# Residue replacements in a nanobody against a beta-propeller repeat protein

The target is a PQQ-binding-like beta-propeller repeat protein from Paenibacillus sonchi.

Target sequence: MFICRGDFFQLICVDSAGKEVWTTAVEGFMSQPPIVDINSNVYTVSYKEARGRGYSYLQSFSKEGKENWRIKLEGVLTLPVLSSDGEIVLLLNNTSGWIEKTQVITVTQK

Starting nanobody, numbered sequentially along the chain: DVQLVESGGGLVQPGGSLRLSCAASESNFAEYAMAWYRQGPGEQRELVAVIFTVLLPSYADSVKGRFTISRDNAKNMVYLLMSNLRPEDTAVYYCNRLGDTPWGQGTQVTVSS

Computed backbone of the complex, before any changes:
């Protein structure tokens, strides 16, 4: 059993005794706590911005810390929760200066 | 050359407070995430706090609950309010865009009785 946390640009996972199991870099600044599914895959939401535009990255890592896949979206991803079917549900918000719709994003893994 | 100027450091007793300032001269200041870093004697420079254009600020674990980063885009200023200071907070503090170079001269904070 292990617990994962974000530290700026790093994903850190530790065992039940608090010893580091592995650490890996994520693409952007860790903007949400990581979540872990029943198979010990770890999911991170991170954020990069420059010149008034921002991009969020949803990345998946194996229980050994190897990146499985990533998704890049313009805007700020928040919320991440796992559904009972193993889908990842997030909210996507734009912050470009006027009211924009909040979108629900559902990521299905095959 | 210096486009970011840190100020507000000084000598303070443990438990005291200081507010650091970072003045930016460029008109595109509001487009960037800004950060405060610090470097203690013989240590590597470490990230202390980050303020984004759209996200809530983030802090190193060692300063959470004691330091507050803020910005004033109209004045091109970034601030670091440090409270309940400890001797281990003694360092030169630097302001920069997150992940950018080069570094300014910084401002010295010394916490000692």
């Amino acid at each position: 059993m292990f617990i994962c946390r974000g530290d700026f640009f790093q994903l850190i996972c530790v065992d039940s005794a608090g010893k580091e199991v592995w650490t890996t870099a994520v693409e952007g600044f860790m903007s949400q706590p990581p979540i872990v599914d029943i198979n010990s895959n770890v999911y991170t939401v991170s954020y990069k911005e420059a010149r008034g535009r921002g991009y969020s990255y949803l990345q998946s890592f194996s229980k050994e810390g190897k990146e499985n896949w990533r998704i890049k979206l313009e805007g700020v991803l928040t919320l991440p929760v796992l559904s009972s079917d193993g889908e990842i549900v997030l909210l996507l918000n734009n912050t470009s200066g006027w009211i924009e719709k909040t979108q629900v994003i559902t990521v299905t893994q095959k | 050359d210096v486009q970011l100027v840190e100020s507000g450091g000084g000598l303070v007793q443990p438990g005291g407070s200081l507010r650091l300032s970072c003045a930016a001269s460029e008109s595109n200041f509001a487009e960037y995430a800004m950060a405060w870093y610090r470097q203690g004697p013989g240590e590597q420079r470490e990230l202390v706090a980050v303020i984004f254009t759209v996200l809530l600020p983030s802090y190193a674990d060692s300063v959470k609950g004691r330091f507050t980063i803020s910005r004033d885009n109209a004045k091109n200023m970034v601030y670091l309010l440090m409270s309940n200071l400890r001797p281990e907070d003694t360092a030169v503090y630097y302001c920069n865009r997150l992940g950018d170079t080069p570094w300014g001269q910084g401002t010295q904070v010394t916490v000692s009785s």

All structures and effects here come from computation, not from experiment.

Variant 1. Trying G99→D in the binder's CDR3 raises binding, according to the model. Neither glycine nor aspartate makes a steady contact with the target, but binder Y32 now rests against target A50. The benefit may be indirect, perhaps from a less flexible loop. This variant becomes the working design.

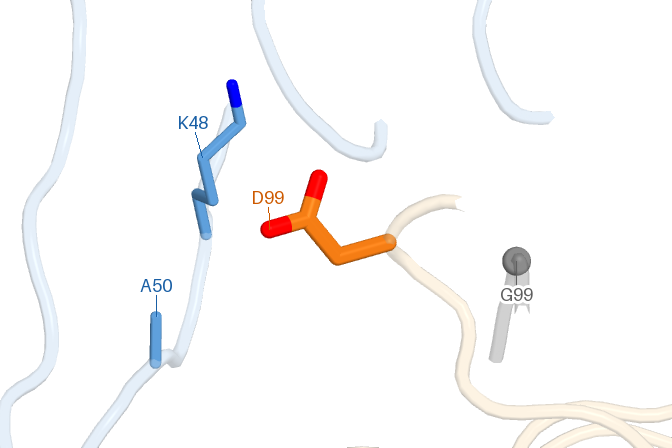
G99→D near target K48 and A50, with the old side chain in gray, the new one in orange and target residues in blue. Each close-up shows one of several predicted models, with close polar atoms joined by dashes; some don't hold up in repeat predictions, and the text doesn't count them.

Variant 2. Following L55→Y in CDR2, predicted binding is reduced. Leucine lies against target Y47 and V76. Tyrosine keeps V76, touches target S31, and hydrogen-bonds to the S31 backbone and target Q32, but it gives up Y47, while binder Y32 leaves target A50. The new polar contacts apparently do not repay the lost packing, and the working design keeps leucine.

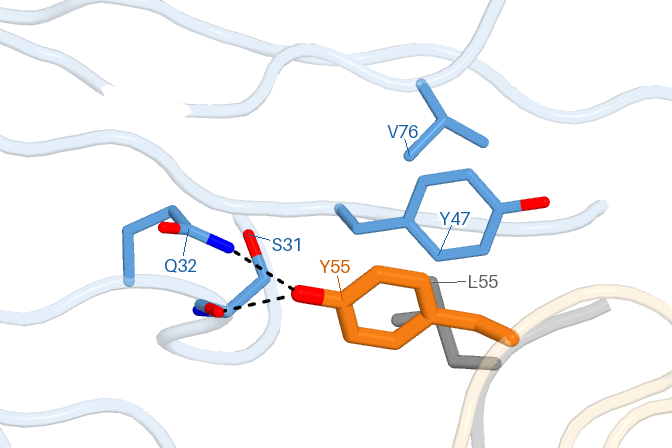
L55→Y with target S31, Q32, Y47 and V76.

Variant 3. With A30→P in place in CDR1, modelled binding stays about level. Neither residue has a lasting contact with the target, so the loop seems to accept a rigid proline without profiting from it. The replacement is not carried forward.

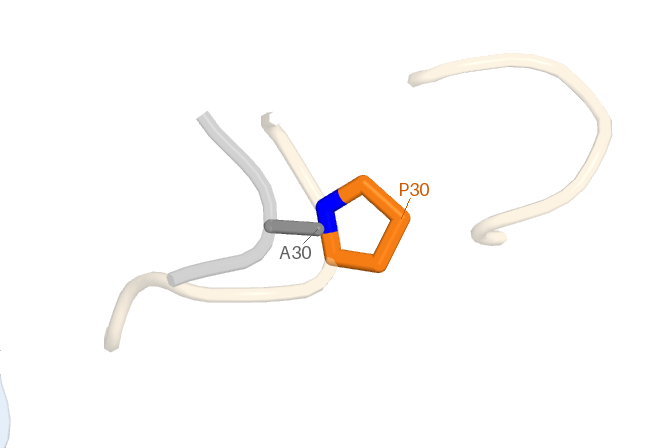
A30→P, with no target residue close enough to draw.

Variant 4. In silico, V50→S in CDR2 should lower affinity for the target. Valine sits against the ring of target F8, whereas the serine variant cannot be placed reliably. A small hydroxyl side chain is probably a poor substitute for that hydrophobic contact. Valine stays.

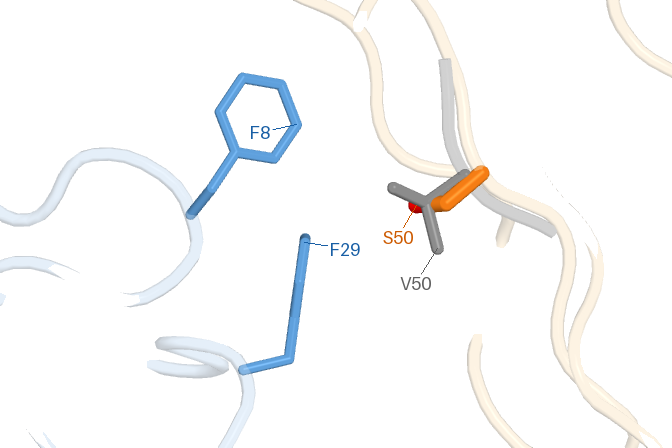
V50→S beside target F8 and F29.

Variant 5. If the binder takes F52→I in CDR2, it is predicted to bind far less strongly. Phenylalanine touches target F29, Y47 and E49, spanning loop and strand residues. The model gives no dependable arrangement for isoleucine, which plausibly cannot cover this partly aromatic patch as a broad ring does. F52 is retained.

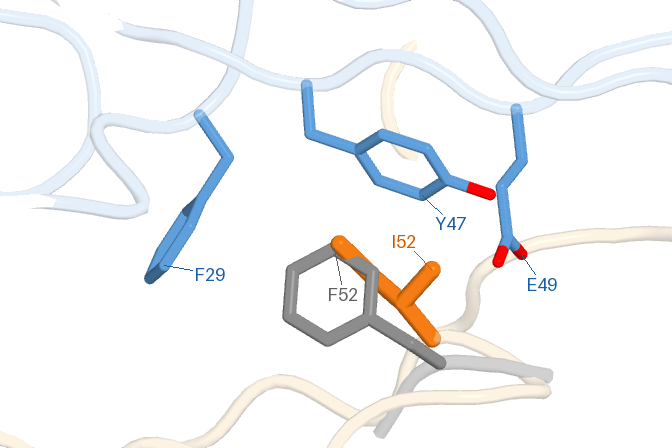
F52→I laid onto the earlier design's pose, with target F29, Y47 and E49.

Variant 6. Trying A33→L in CDR1 makes binding drop sharply, according to the model. Alanine hydrogen-bonds through its backbone to target E49, and the leucine variant's placement is uncertain. Leucine has the same backbone groups, so the likely trouble is bulk that crowds E49. The replacement is dropped.

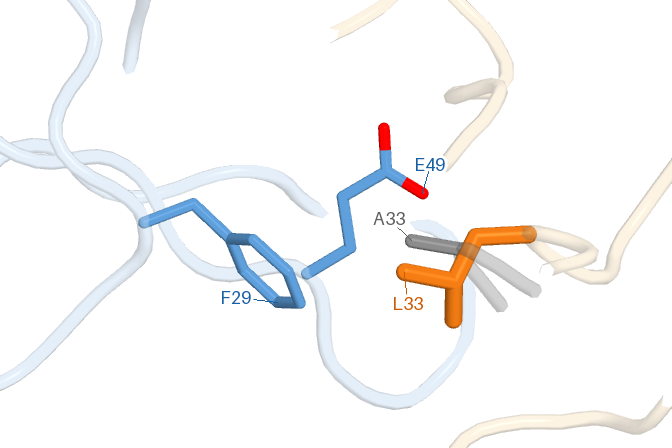
A33→L near target F29 and E49.

Variant 7. Following V50→N, computed binding is reduced. Valine's contact with target F8 gives way to a poorly defined arrangement. Asparagine is nearer to valine in size than serine is, which suggests that polarity itself is unwelcome here. The working design is unchanged.

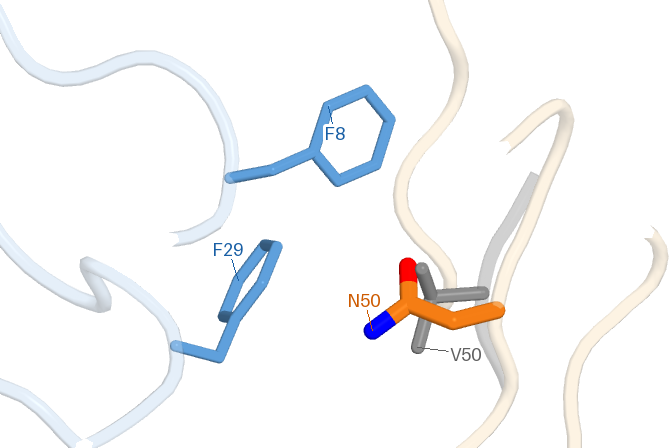
V50→N beside target F8 and F29.

Variant 8. With V50→Y in place, predicted binding falls steeply. A ring might seem a natural partner for target F8, which valine touches, but no trustworthy pose emerges. The space probably cannot hold so large a side chain, and valine remains.

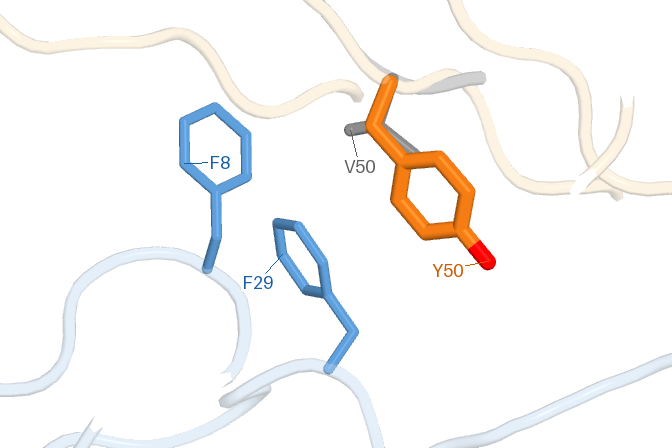
V50→Y beside target F8 and F29.

Variant 9. In silico, L55→K should weaken affinity. Leucine offers a nonpolar surface to target Y47 and V76, while lysine's contacts cannot be assigned with confidence. Bringing a charge to that hydrophobic patch may be costly. Lysine is not kept.

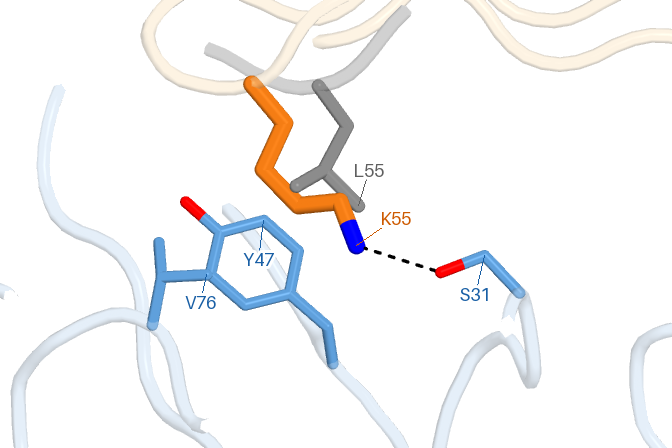
L55→K with target S31, Y47 and V76.

Variant 10. If the binder takes T53→Y in CDR2, it is expected to bind less strongly. Threonine lies against target E49 and hydrogen-bonds to it through both backbone and side chain. The tyrosine variant has no reliable geometry, but its hydroxyl sits much farther from the backbone and is unlikely to reproduce that grip. T53 stays.

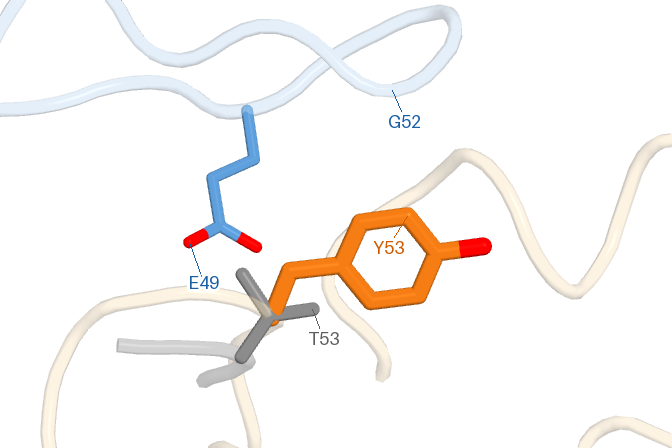
T53→Y near target E49 and G52.

Variant 11. Trying L98→H in CDR3 lowers binding, according to the model. Leucine contacts target F9, whereas histidine's position is unresolved. Its more polar ring presumably suits this hydrophobic neighbor less well, and the working design retains L98.

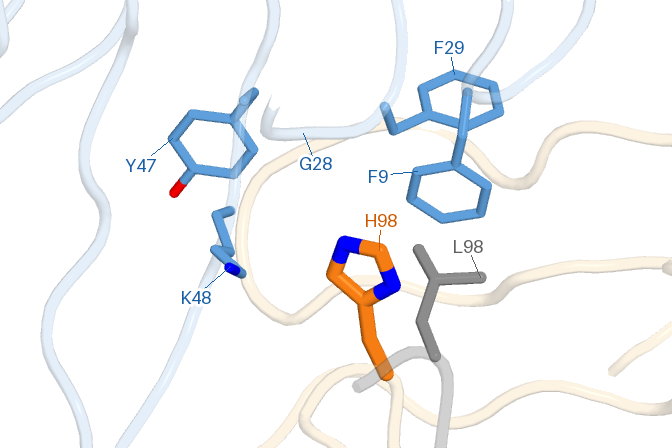
L98→H with target F9, G28, F29, Y47 and K48.

Variant 12. Following Y32→W in CDR1, predicted binding is essentially unaltered. Both aromatic residues lean on target A50 and R51, so the larger ring finds no new partner. Tyrosine is kept.

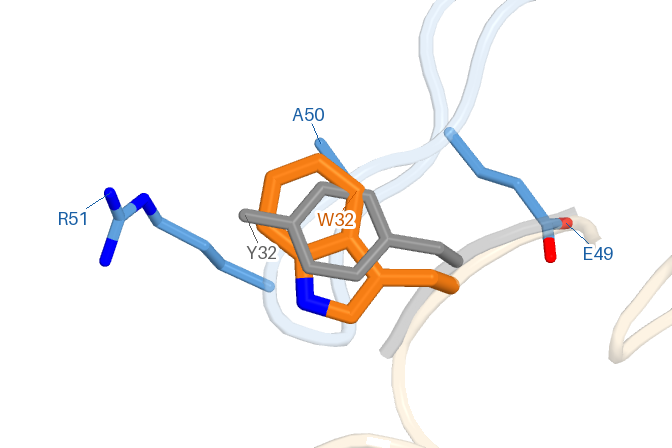
Y32→W near target E49, A50 and R51.

Variant 13. With V50→K in place, modelled binding falls a long way. Where valine meets target F8, lysine yields no convincing pose. Its length and charge likely combine the drawbacks of bulk and polarity suggested by the earlier replacements here. Valine again stays.

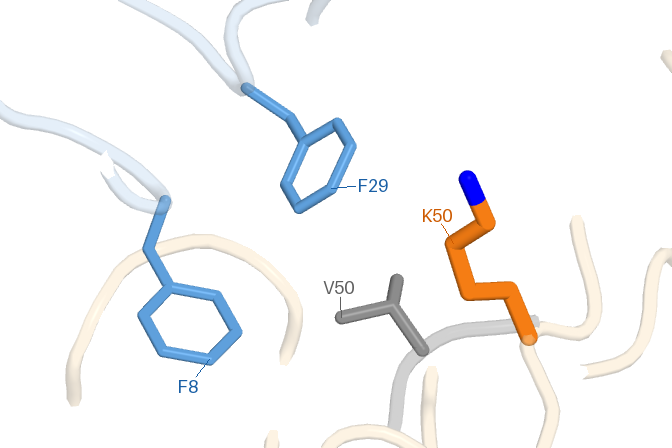
V50→K beside target F8 and F29.

Variant 14. In silico, L55→P should raise affinity greatly. Proline gives up leucine's contacts with target Y47 and V76 and makes no steady ones of its own, but the binder shifts on the target. Binder V54 now reaches V76, and binder L56 settles against target S31 and Y47. Meanwhile, binder E31 leaves target R51 and G52, and binder Y32 leaves target A50. Proline restricts the backbone, which tyrosine and lysine do not, so it may shape CDR2 to present its neighbors better, outweighing the CDR1 losses. This variant becomes the working design.

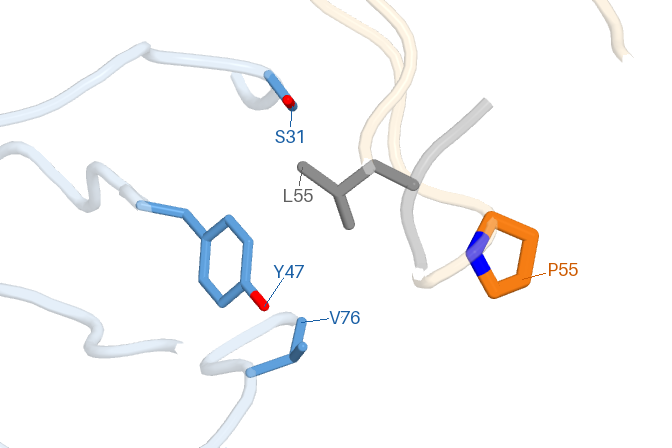
L55→P with target S31, Y47 and V76.

Variant 15. If the binder takes L56→Y in CDR2, it is predicted to bind about as strongly. Leucine touches target S31, Y47 and V76. Tyrosine keeps these, extends to target F29 and M30, and hydrogen-bonds to the backbones of F29 and S31. The richer contacts do not explain the level result, though burying a hydroxyl may cost as much as it returns. Leucine remains.

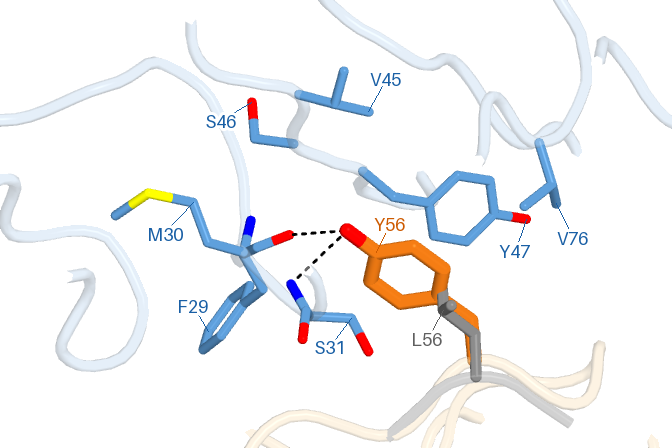
L56→Y among target F29, M30, S31, V45, S46, Y47 and V76.

Variant 16. Trying S58→G in CDR2 makes binding drop, according to the model. Serine fits against target F8 and F29 and hydrogen-bonds to the backbone of target M30, whereas glycine only grazes F8. Binder V54 also loses target V76, binder P57 loses its backbone hydrogen bond to target S31, and binder D61 comes close to the like charge of target D7. Serine thus appears to hold the surrounding segment in position, and it is retained.

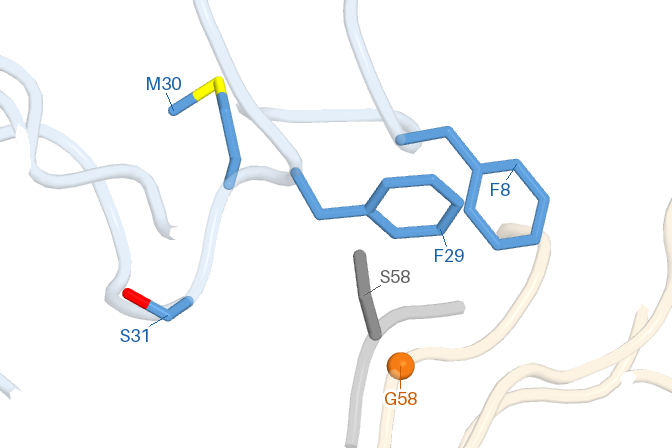
S58→G with target F8, F29, M30 and S31.

The best design overall is variant 14, which carries G99→D and L55→P. It is predicted to bind far better than the starting nanobody, with moderate confidence in the modelled interface.

Final sequence: DVQLVESGGGLVQPGGSLRLSCAASESNFAEYAMAWYRQGPGEQRELVAVIFTVPLPSYADSVKGRFTISRDNAKNMVYLLMSNLRPEDTAVYYCNRLDDTPWGQGTQVTVSS

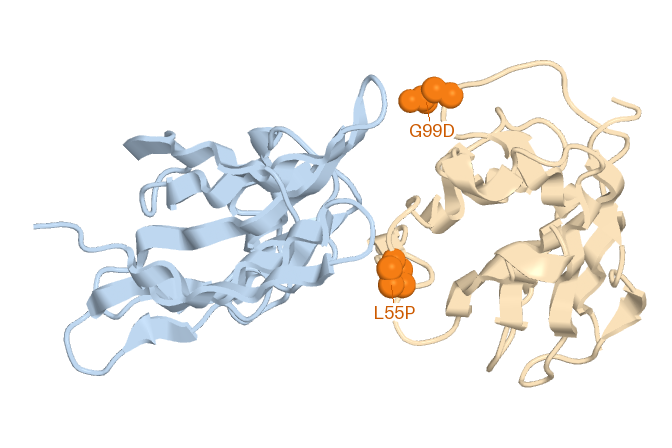
The whole final complex, with the target in pale blue, the binder in pale orange and side chains that differ from the start as orange spheres.

Against this target, the predictions favor an interface led by CDR2 and supported by nearby framework residues. Target F8 and F29 take hydrophobic partners: binder L47 and V50 touch both, A60 meets F8, and L98 meets F29. Binder position 50 does best with compact, nonpolar valine, and position 52 with an aromatic ring spanning target F29, Y47 and E49. Proline is favored at binder position 55, apparently because it lets the nonpolar V54 and L56 cover target Y47 and V76. Tyrosine is tolerated at 56.

The favored hydrogen bonds come from short hydroxyl side chains, with binder T53 holding target E49 and binder S58 holding the backbone of target M30. The final model also links binder P57 to target S31, binder K64 to the backbone of target G6, and binder D61 to target R5 by a salt bridge, although no replacement tests these positions. Aspartate is preferred to glycine at binder position 99, seemingly for indirect reasons.

The predictions argue against polar or bulky residues at binder position 50, added bulk at 33 or 53, histidine at 98, and removing the ring at 52 or the side chain at 58. Extra hydrogen bonds from tyrosine at 55 or 56 bring no predicted gain, so a close fit of CDR2 appears to matter more than added contacts.